# Substitutions in a nanobody directed at a CGNR zinc finger protein

The target is a zinc finger CGNR domain-containing protein from Actinoplanes: MVWHAGRVELDQHWLSYVHDAFALANAVGPAFAHGKPHLSSPGEAAAVAVPRLPVLTDADARTLDDTGRELWQILRDVAADNAAAAADPVGGGAAAAERLNVLMGRVDARPRMVRNGAAGHWHLHFRSAAGGEGMRWSANLAVAAGMLLGSGDFVRVKGCQAARCERVFLDGTRNRSQQFCSTRCQDRVKASAHRERRRAETGAAS

The starting binder is a nanobody (VHH) of 113 residues: DVQLVESGGGLVQPGGSLRLSCAASESISSFGMMAWYRQGPGEQRELVAVIFGEVITDYADSVKGRFTISRDNAKNMVYLLMSNLRPEDTAVYYCNRSEQGPWGQGTQVTVSS

Modelled complex:
């Protein structure tokens, strides 16, 4: 990439929000997860998926559910582009980037200089000027997704390859060889392959 | 209830090295985020290093270039290699997945001249 010097760096602050963005997306977006229908409970999924969230109003929880569904779709699209680019390394990402721009606009993700008390240092946040906690968190999660996509690590965004799992994940392995969102799905695929082999052995013999 | 047990702390001279270990009582997702925190005397607990998966890492500015976080997924272990230790690195060190706890007992690192 000719413009590597201009790429966004993911520091520990933004990596924490990236983690939360994937957690929220997977809590509300998939129809299937871990081999089962995924039943999201509107308004509850965010609090369970992102434990550091404050207590939310119902309106804030709905805002976060909507944000999570959009983030899931964005990350799914990136994962699909990355899978296609493995055969052709050029292209992809324009639709996901534009959808993310729309989301950041909708949640009013504006840069603001803030500090923690009069003695605190000034730092940059991305948040709605007028919104409640739902909008504030949605803005930071959307910006974190943008920082991931603008970093060299966007190629590590993947979809789970296990049957009946629509979860997305960030592949942090050295050789980018992770195929499943979790060891649960990895074990489930191993168990399914074992049963298929046994059925083929017994079915072929009769 | 996953418990995280920190070990490897001790007393060292400035410029010395230590390797801290974080062991889980049960399997931790090898694909998630793990972090080291520290709390000095009279200080708030601060994030020192974070690892996502095996290779996506970052550090507090005060420890960059001296500390290295790593993990061994086969052993359910996370490590913090601390080099060129300074008196200001004196703290109780904790590993965790989030800032909310529960926190382990931690492991004491003391750097004294």

Residues are numbered sequentially along each chain, not by an antibody scheme. All structures and binding outcomes described here come from computation, not measurement.

The site has two main parts. On a target helix, Gln12, Leu15, Ser16 and His19 meet binder residues including Met33, Leu47, Val50 and Asp58. Nearby, the target's strand residue Leu170 leads into a loop, Gly172 to Arg174, which forms backbone hydrogen bonds with Glu54 and Val55 of the binder's CDR2. Binder Phe52 and Ile56 bridge the two parts. At the edges, CDR1 reaches the region around target Ser182, and CDR3 touches target Pro51.

## 1. V55D

V55D is predicted to destabilize the complex relative to the starting design. Binder Val55 rests against target Arg174 while its backbone pairs with target Gly172. Aspartate might seem a natural partner for arginine, but the mutant cannot be placed reliably on the target. Valine favors an extended backbone, so it may support the pairing better than aspartate does.

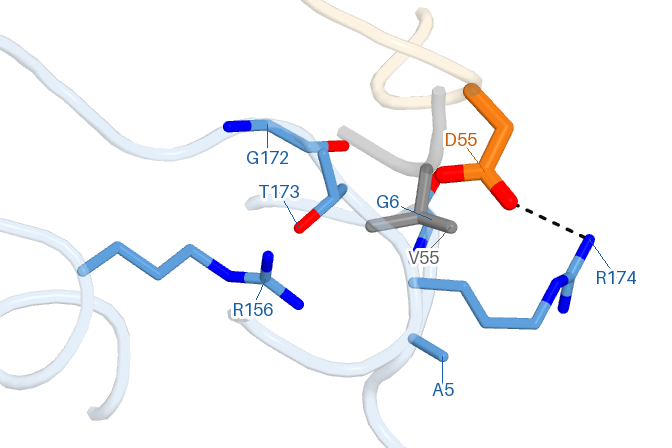
V55D near target Gly172 and Arg174, with the old side chain in gray, the new one in orange and target residues in blue. Dashes in these pictures mark polar contacts in a single prediction; only those that persist from model to model count as bonds in the text.

## 2. G53H+E54W+V55Y+I56Y

The mutant G53H+E54W+V55Y+I56Y is predicted to be damaging, and the starting design stays. These CDR2 positions follow the target loop around Gly172, with binder Ile56 also lying against target Leu15 and Leu170. No dependable binding mode emerges. Four consecutive aromatic side chains may crowd this close fit, though their effects cannot be separated.

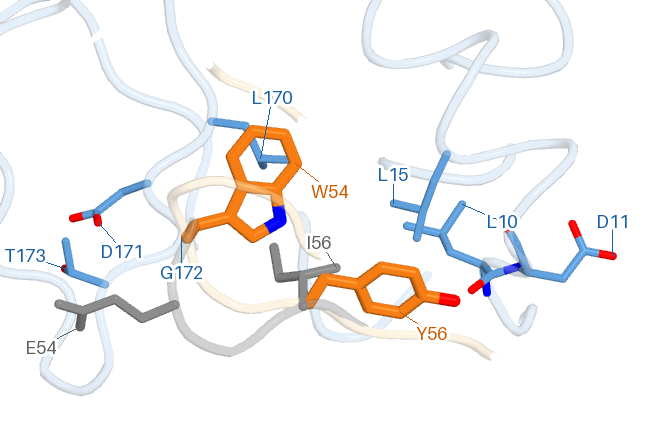
E54W and I56Y, laid onto the earlier design's pose, near target Leu15, Leu170 and Gly172.

## 3. D58A

D58A is predicted to stabilize the complex greatly and is carried forward. Binder Asp58 touches target Asp11 and Gln12 and hydrogen-bonds to the Gln12 backbone. Alanine gives up that bond but keeps both neighbors and adds target Leu15. Binder Leu47 gains a backbone hydrogen bond to target Gln12 and contact with His13, while binder Val50 also reaches Leu15. Removing a negative charge beside Asp11 probably relieves repulsion and lets the helix settle against the nanobody.

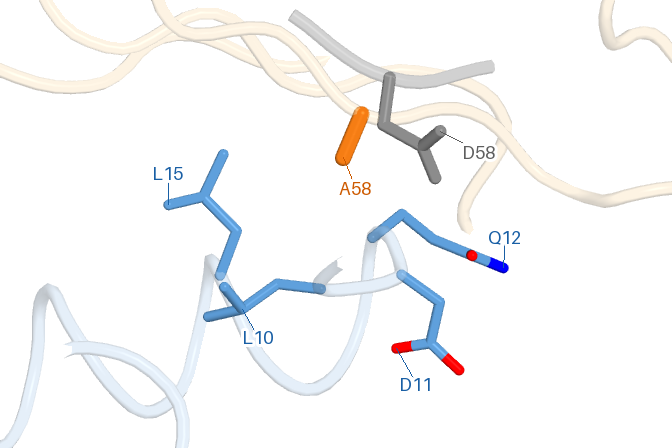
D58A beside target Asp11, Gln12 and Leu15.

## 4. M33I+V50E+T57I+E99T

Against the best design so far, now the D58A mutant, M33I+V50E+T57I+E99T is predicted to be severely damaging. Its placement is uncertain, so only the old contacts offer clues. V50E puts a charge where valine meets target Gln12 and Leu15, M33I reshapes a side chain facing target Ser16 and His19, and E99T removes the salt-bridge partner of target Arg52. Burying glutamate is a plausible cost, but it is not tested alone.

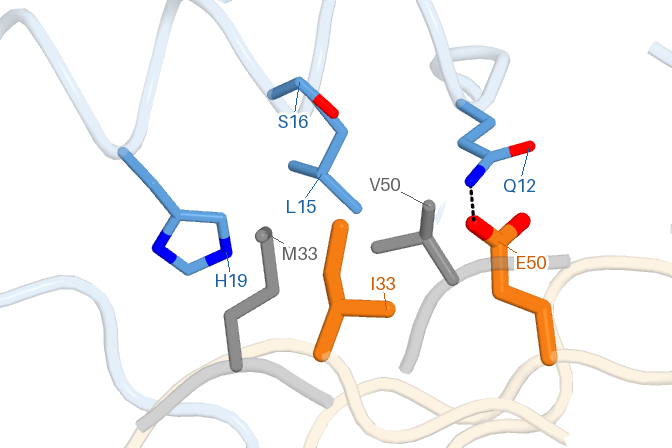
M33I and V50E with target Gln12, Leu15, Ser16 and His19.

## 5. M33Q+V55W+T57I+Y59Q

A large destabilization is predicted for M33Q+V55W+T57I+Y59Q, again without a trustworthy model of the complex. Binder Thr57 and Tyr59 only graze the target, whereas Met33 lies on its helix and Val55 on its loop. Added polarity at 33 or bulk at 55 could therefore be responsible.

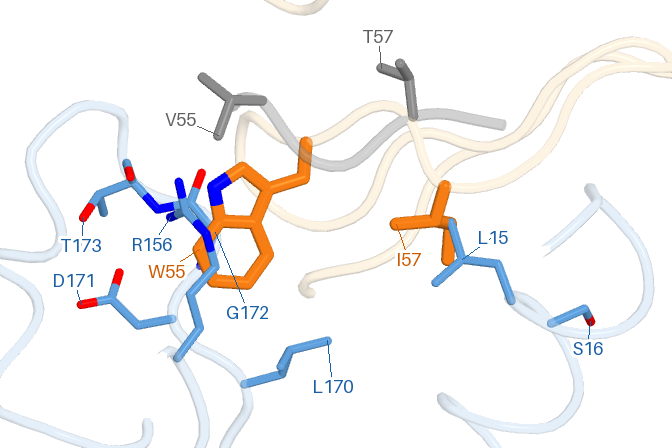
V55W and T57I, superposed on the earlier design's pose, near target Leu15, Arg156 and Gly172.

## 6. S29K+F52V+E54F+Y59D

S29K+F52V+E54F+Y59D is predicted to destabilize the complex strongly. Binder Phe52 spans target His19 and Leu170, but valine touches only Leu15. Binder Phe54 keeps the backbone pairing with target Gly172 while losing glutamate's contacts with Thr173 and Arg174. The contact of binder Leu47 with target His13 also goes, as does a salt bridge from binder Lys64 to target Glu9. New packing of binder Lys29 against target Thr183 apparently cannot compensate.

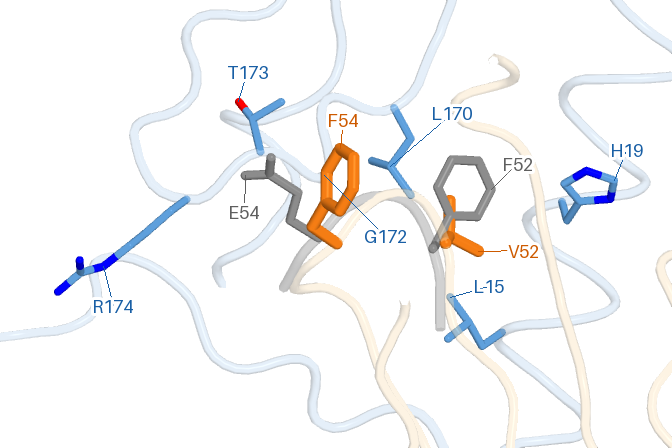
F52V and E54F among target His19, Leu170, Thr173 and Arg174.

## 7. F31E+M33L+Q100R

F31E+M33L+Q100R is predicted to be tolerated without benefit and is not kept. Binder Phe31 has no stable contact in the best design so far, whereas glutamate reaches target Ser182. Binder Leu33 retains target His19 but not Ser16, and binder Arg100 adds a hydrogen bond to the backbone of target Ala49. The salt bridge between binder Glu99 and target Arg52 disappears, so gains and losses may cancel.

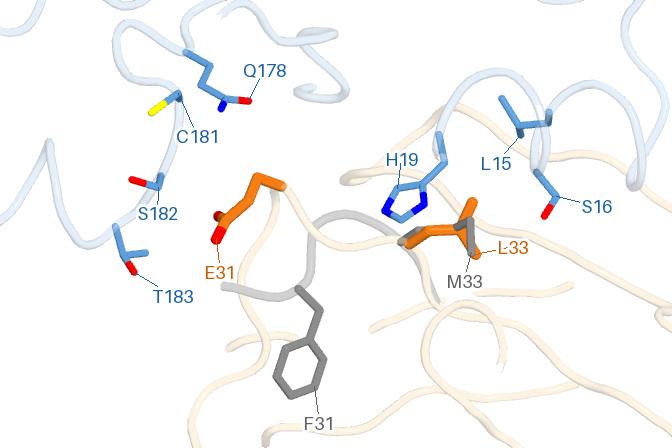
F31E and M33L, with the old binder laid onto the new pose, near target Ser16, His19 and Ser182.

## 8. Q100R

On its own, Q100R leaves predicted stability essentially unchanged. Arginine keeps glutamine's contact with target Pro51, adds Arg52 and hydrogen-bonds to the Leu53 backbone, while binder Lys64 loses its salt bridge to target Glu9. Extra contacts at this edge bring no net gain, and glutamine stays.

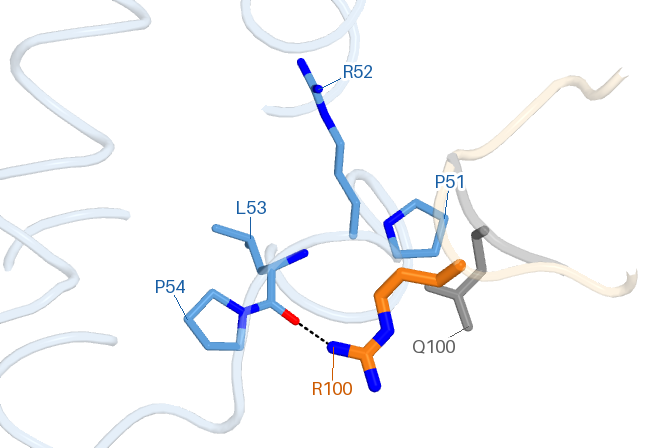
Q100R beside target Pro51, Arg52 and Leu53.

## 9. G53H

G53H is predicted to be highly damaging. Binder Gly53 scarcely meets target Gly172, and histidine makes fuller contact with it, so the contacts do not explain the result. Glycine may permit a CDR2 turn or a close approach that a large side chain strains.

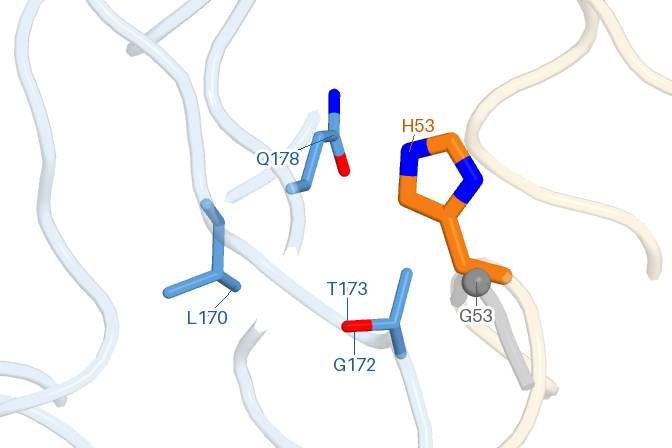
G53H near target Leu170, Gly172 and Thr173.

## 10. F52L+G53L+E99Y

The combination F52L+G53L+E99Y is predicted to destabilize the complex greatly. Yet binder Leu52 keeps target His19 and Leu170 and adds Leu15, and binder Leu53 lies against target Asp171 and Gly172. Binder Tyr99 trades the salt bridge with target Arg52 for a hydrogen bond to Ser16. Given the G53H result, bulk at position 53 is the likeliest cause, although it is not isolated here.

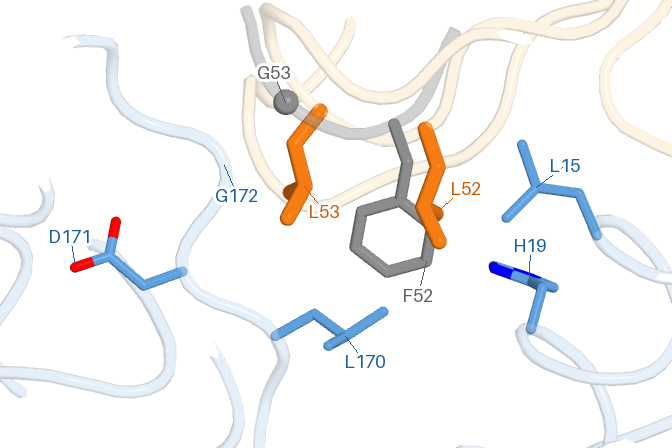
F52L and G53L with target His19, Leu170, Asp171 and Gly172.

## 11. F52L+G53S+Y59S

F52L+G53S+Y59S is predicted to be roughly neutral, leaving D58A as the best design so far. Binder Ser53 hydrogen-bonds to the backbone of target Gly172, but binder Glu54 loses its contacts with that loop. Binder Leu52 exchanges target Leu170 for Leu15, and position 59 remains peripheral. Serine may be small enough to fit, with its new bond offsetting those lost.

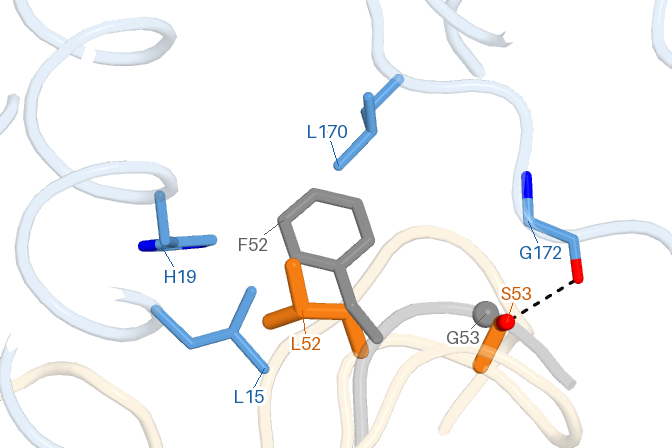
F52L and G53S with target Leu15, His19, Leu170 and Gly172.

## 12. M33L+S98N+E99G

M33L+S98N+E99G is predicted to be advantageous, and all three substitutions join D58A. Binder Ser98 has no lasting contact, whereas asparagine hydrogen-bonds to target Ser16, His19 and Asp20. Its amide can both donate and accept hydrogen bonds, which suits this polar patch. Binder Leu33 keeps His19 and releases Ser16. E99G removes the salt bridge to target Arg52, while binder Glu54 gains one with target Arg174. Asn98 offers an attractive explanation, but the gain belongs to the set.

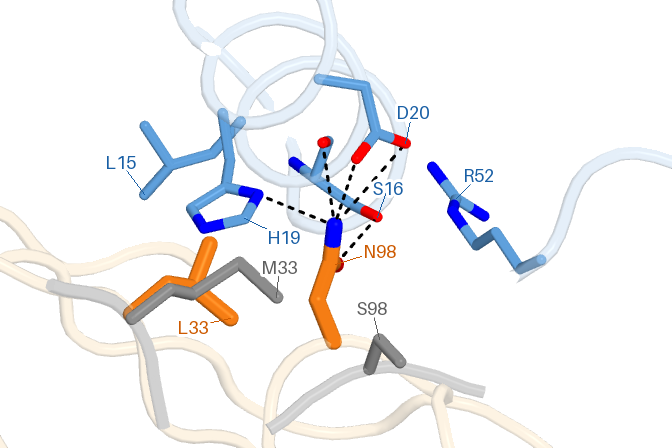
S98N and M33L near target Ser16, His19 and Asp20.

## 13. S30N

Added to this new best design, S30N is predicted to be tolerated, with no gain, and is not retained. Neither serine nor asparagine makes a persistent target contact. The salt bridge from binder Glu54 to target Arg174 is lost, which suggests that it contributes little.

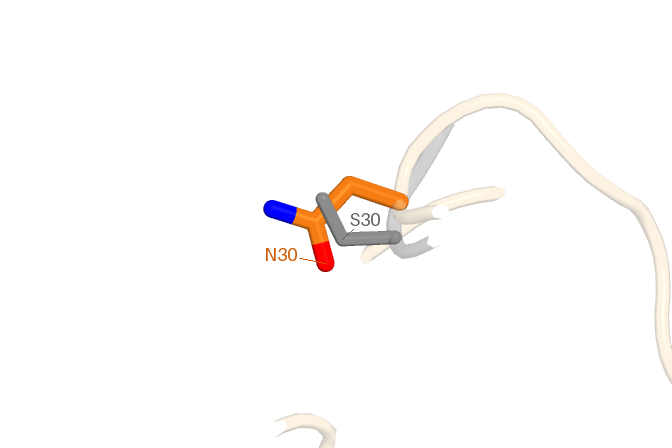
S30N, with no target residue close enough to be drawn.

## 14. F52V+G53H+I56S

Severe damage is predicted for F52V+G53H+I56S, which finds no reliable position on the target. In the best design so far, binder Phe52 and Ile56 both cover target Leu15 and Leu170, and Ile56 also reaches Asp153, Arg156 and Gly172. Smaller side chains probably weaken this hydrophobic center, but G53H, very damaging alone in an earlier background, could suffice.

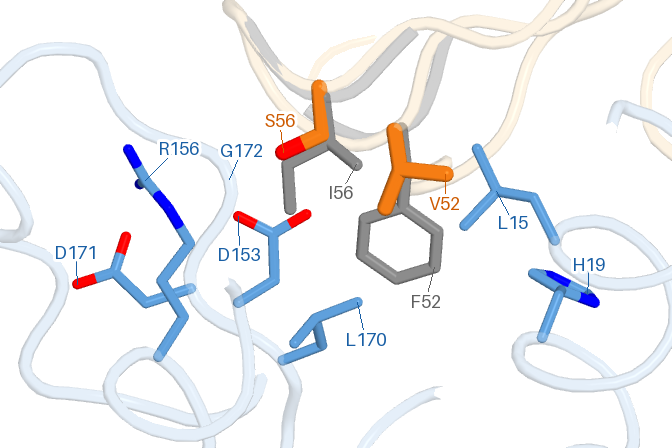
I56S and F52V, laid onto the earlier design's pose, near target Leu15, His19, Arg156 and Leu170.

## 15. F52L

F52L alone is predicted to make little difference, so phenylalanine stays. Leucine loses target Leu15 but still spans His19 and Leu170. An aromatic ring thus seems dispensable if the side chain is hydrophobic and long enough.

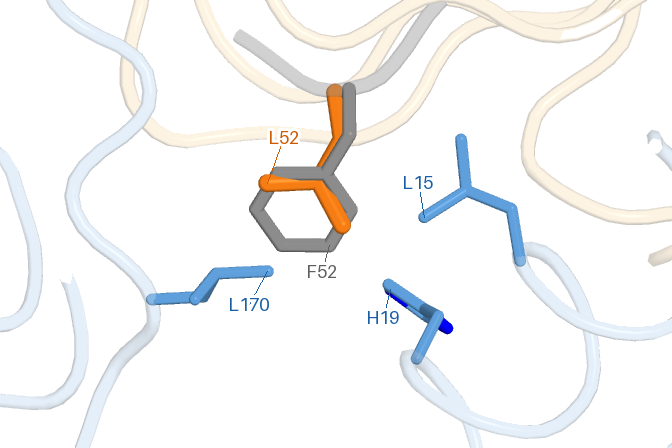
F52L beside target Leu15, His19 and Leu170.

## 16. S30N+F31E+G32D+G101R

S30N+F31E+G32D+G101R is predicted to stabilize the complex and is carried forward. Binder Phe31 touches target Gln178, Ser182 and Thr183 in the best design so far. Glutamate keeps only Ser182, but its backbone hydrogen-bonds to target His19. Binder Asn30, Asp32 and Arg101 merely brush the target. Binder Leu33 gains target Leu15 as Phe52 leaves it, Glu54 loses its salt bridge, and Asn98 loses its bond to the target Ser16 backbone. A shift in CDR1 may underlie the gain, which no single substitution can claim.

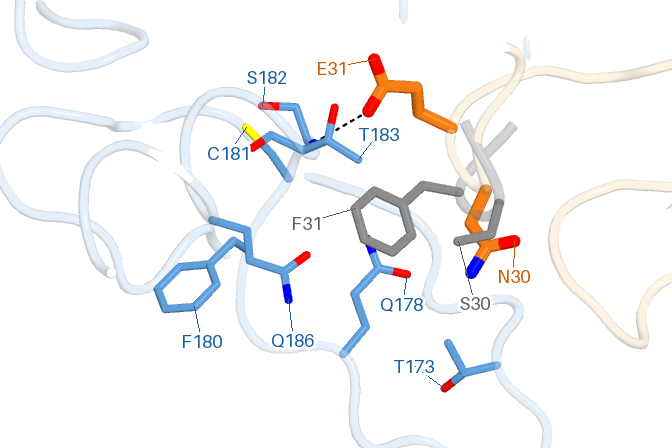
F31E and S30N near target Gln178, Ser182 and Thr183.

## What the target asks of a binder

The best design overall is S30N+F31E+G32D+M33L+D58A+S98N+E99G+G101R. Its interface is modelled with confidence, and its complex is predicted to be far more stable than the starting one.

Its sequence is: DVQLVESGGGLVQPGGSLRLSCAASESISNEDLMAWYRQGPGEQRELVAVIFGEVITAYADSVKGRFTISRDNAKNMVYLLMSNLRPEDTAVYYCNRNGQRPWGQGTQVTVSS

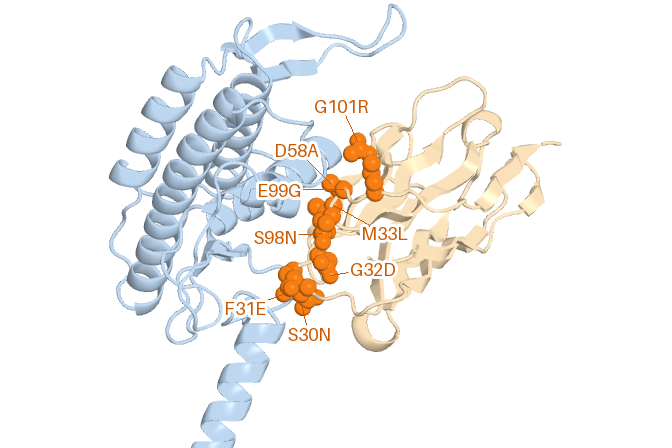
The whole final complex, with the target in pale blue, the binder in pale orange and side chains that differ from the start as orange spheres.

The predictions favor a hydrophobic center, with binder Leu33, Val50, Phe52 and Ile56 together covering target Leu15, His19 and Leu170, and binder Leu47 lying against target Gln12 and His13. Leucine serves about as well as phenylalanine at 52. The clearest single preference is for a small, uncharged residue at 58, beside target Asp11.

Around this center, the favored design pairs the backbone of binder Glu54 and Val55 with target Gly172 and keeps glycine at 53, where serine is tolerated in one combination. It also offers target His19 hydrogen bonds from binder Asn98 and the Glu31 backbone, although both arrive alongside other substitutions.

The predictions argue against bulk at 53 and aspartate at 55 or 58. Less certainly, since the evidence comes from combined substitutions, they disfavor a charge at 50 and small side chains at 52 or 56. Added contacts alone are a poor guide, and preserving the close fit of CDR2 appears to matter more.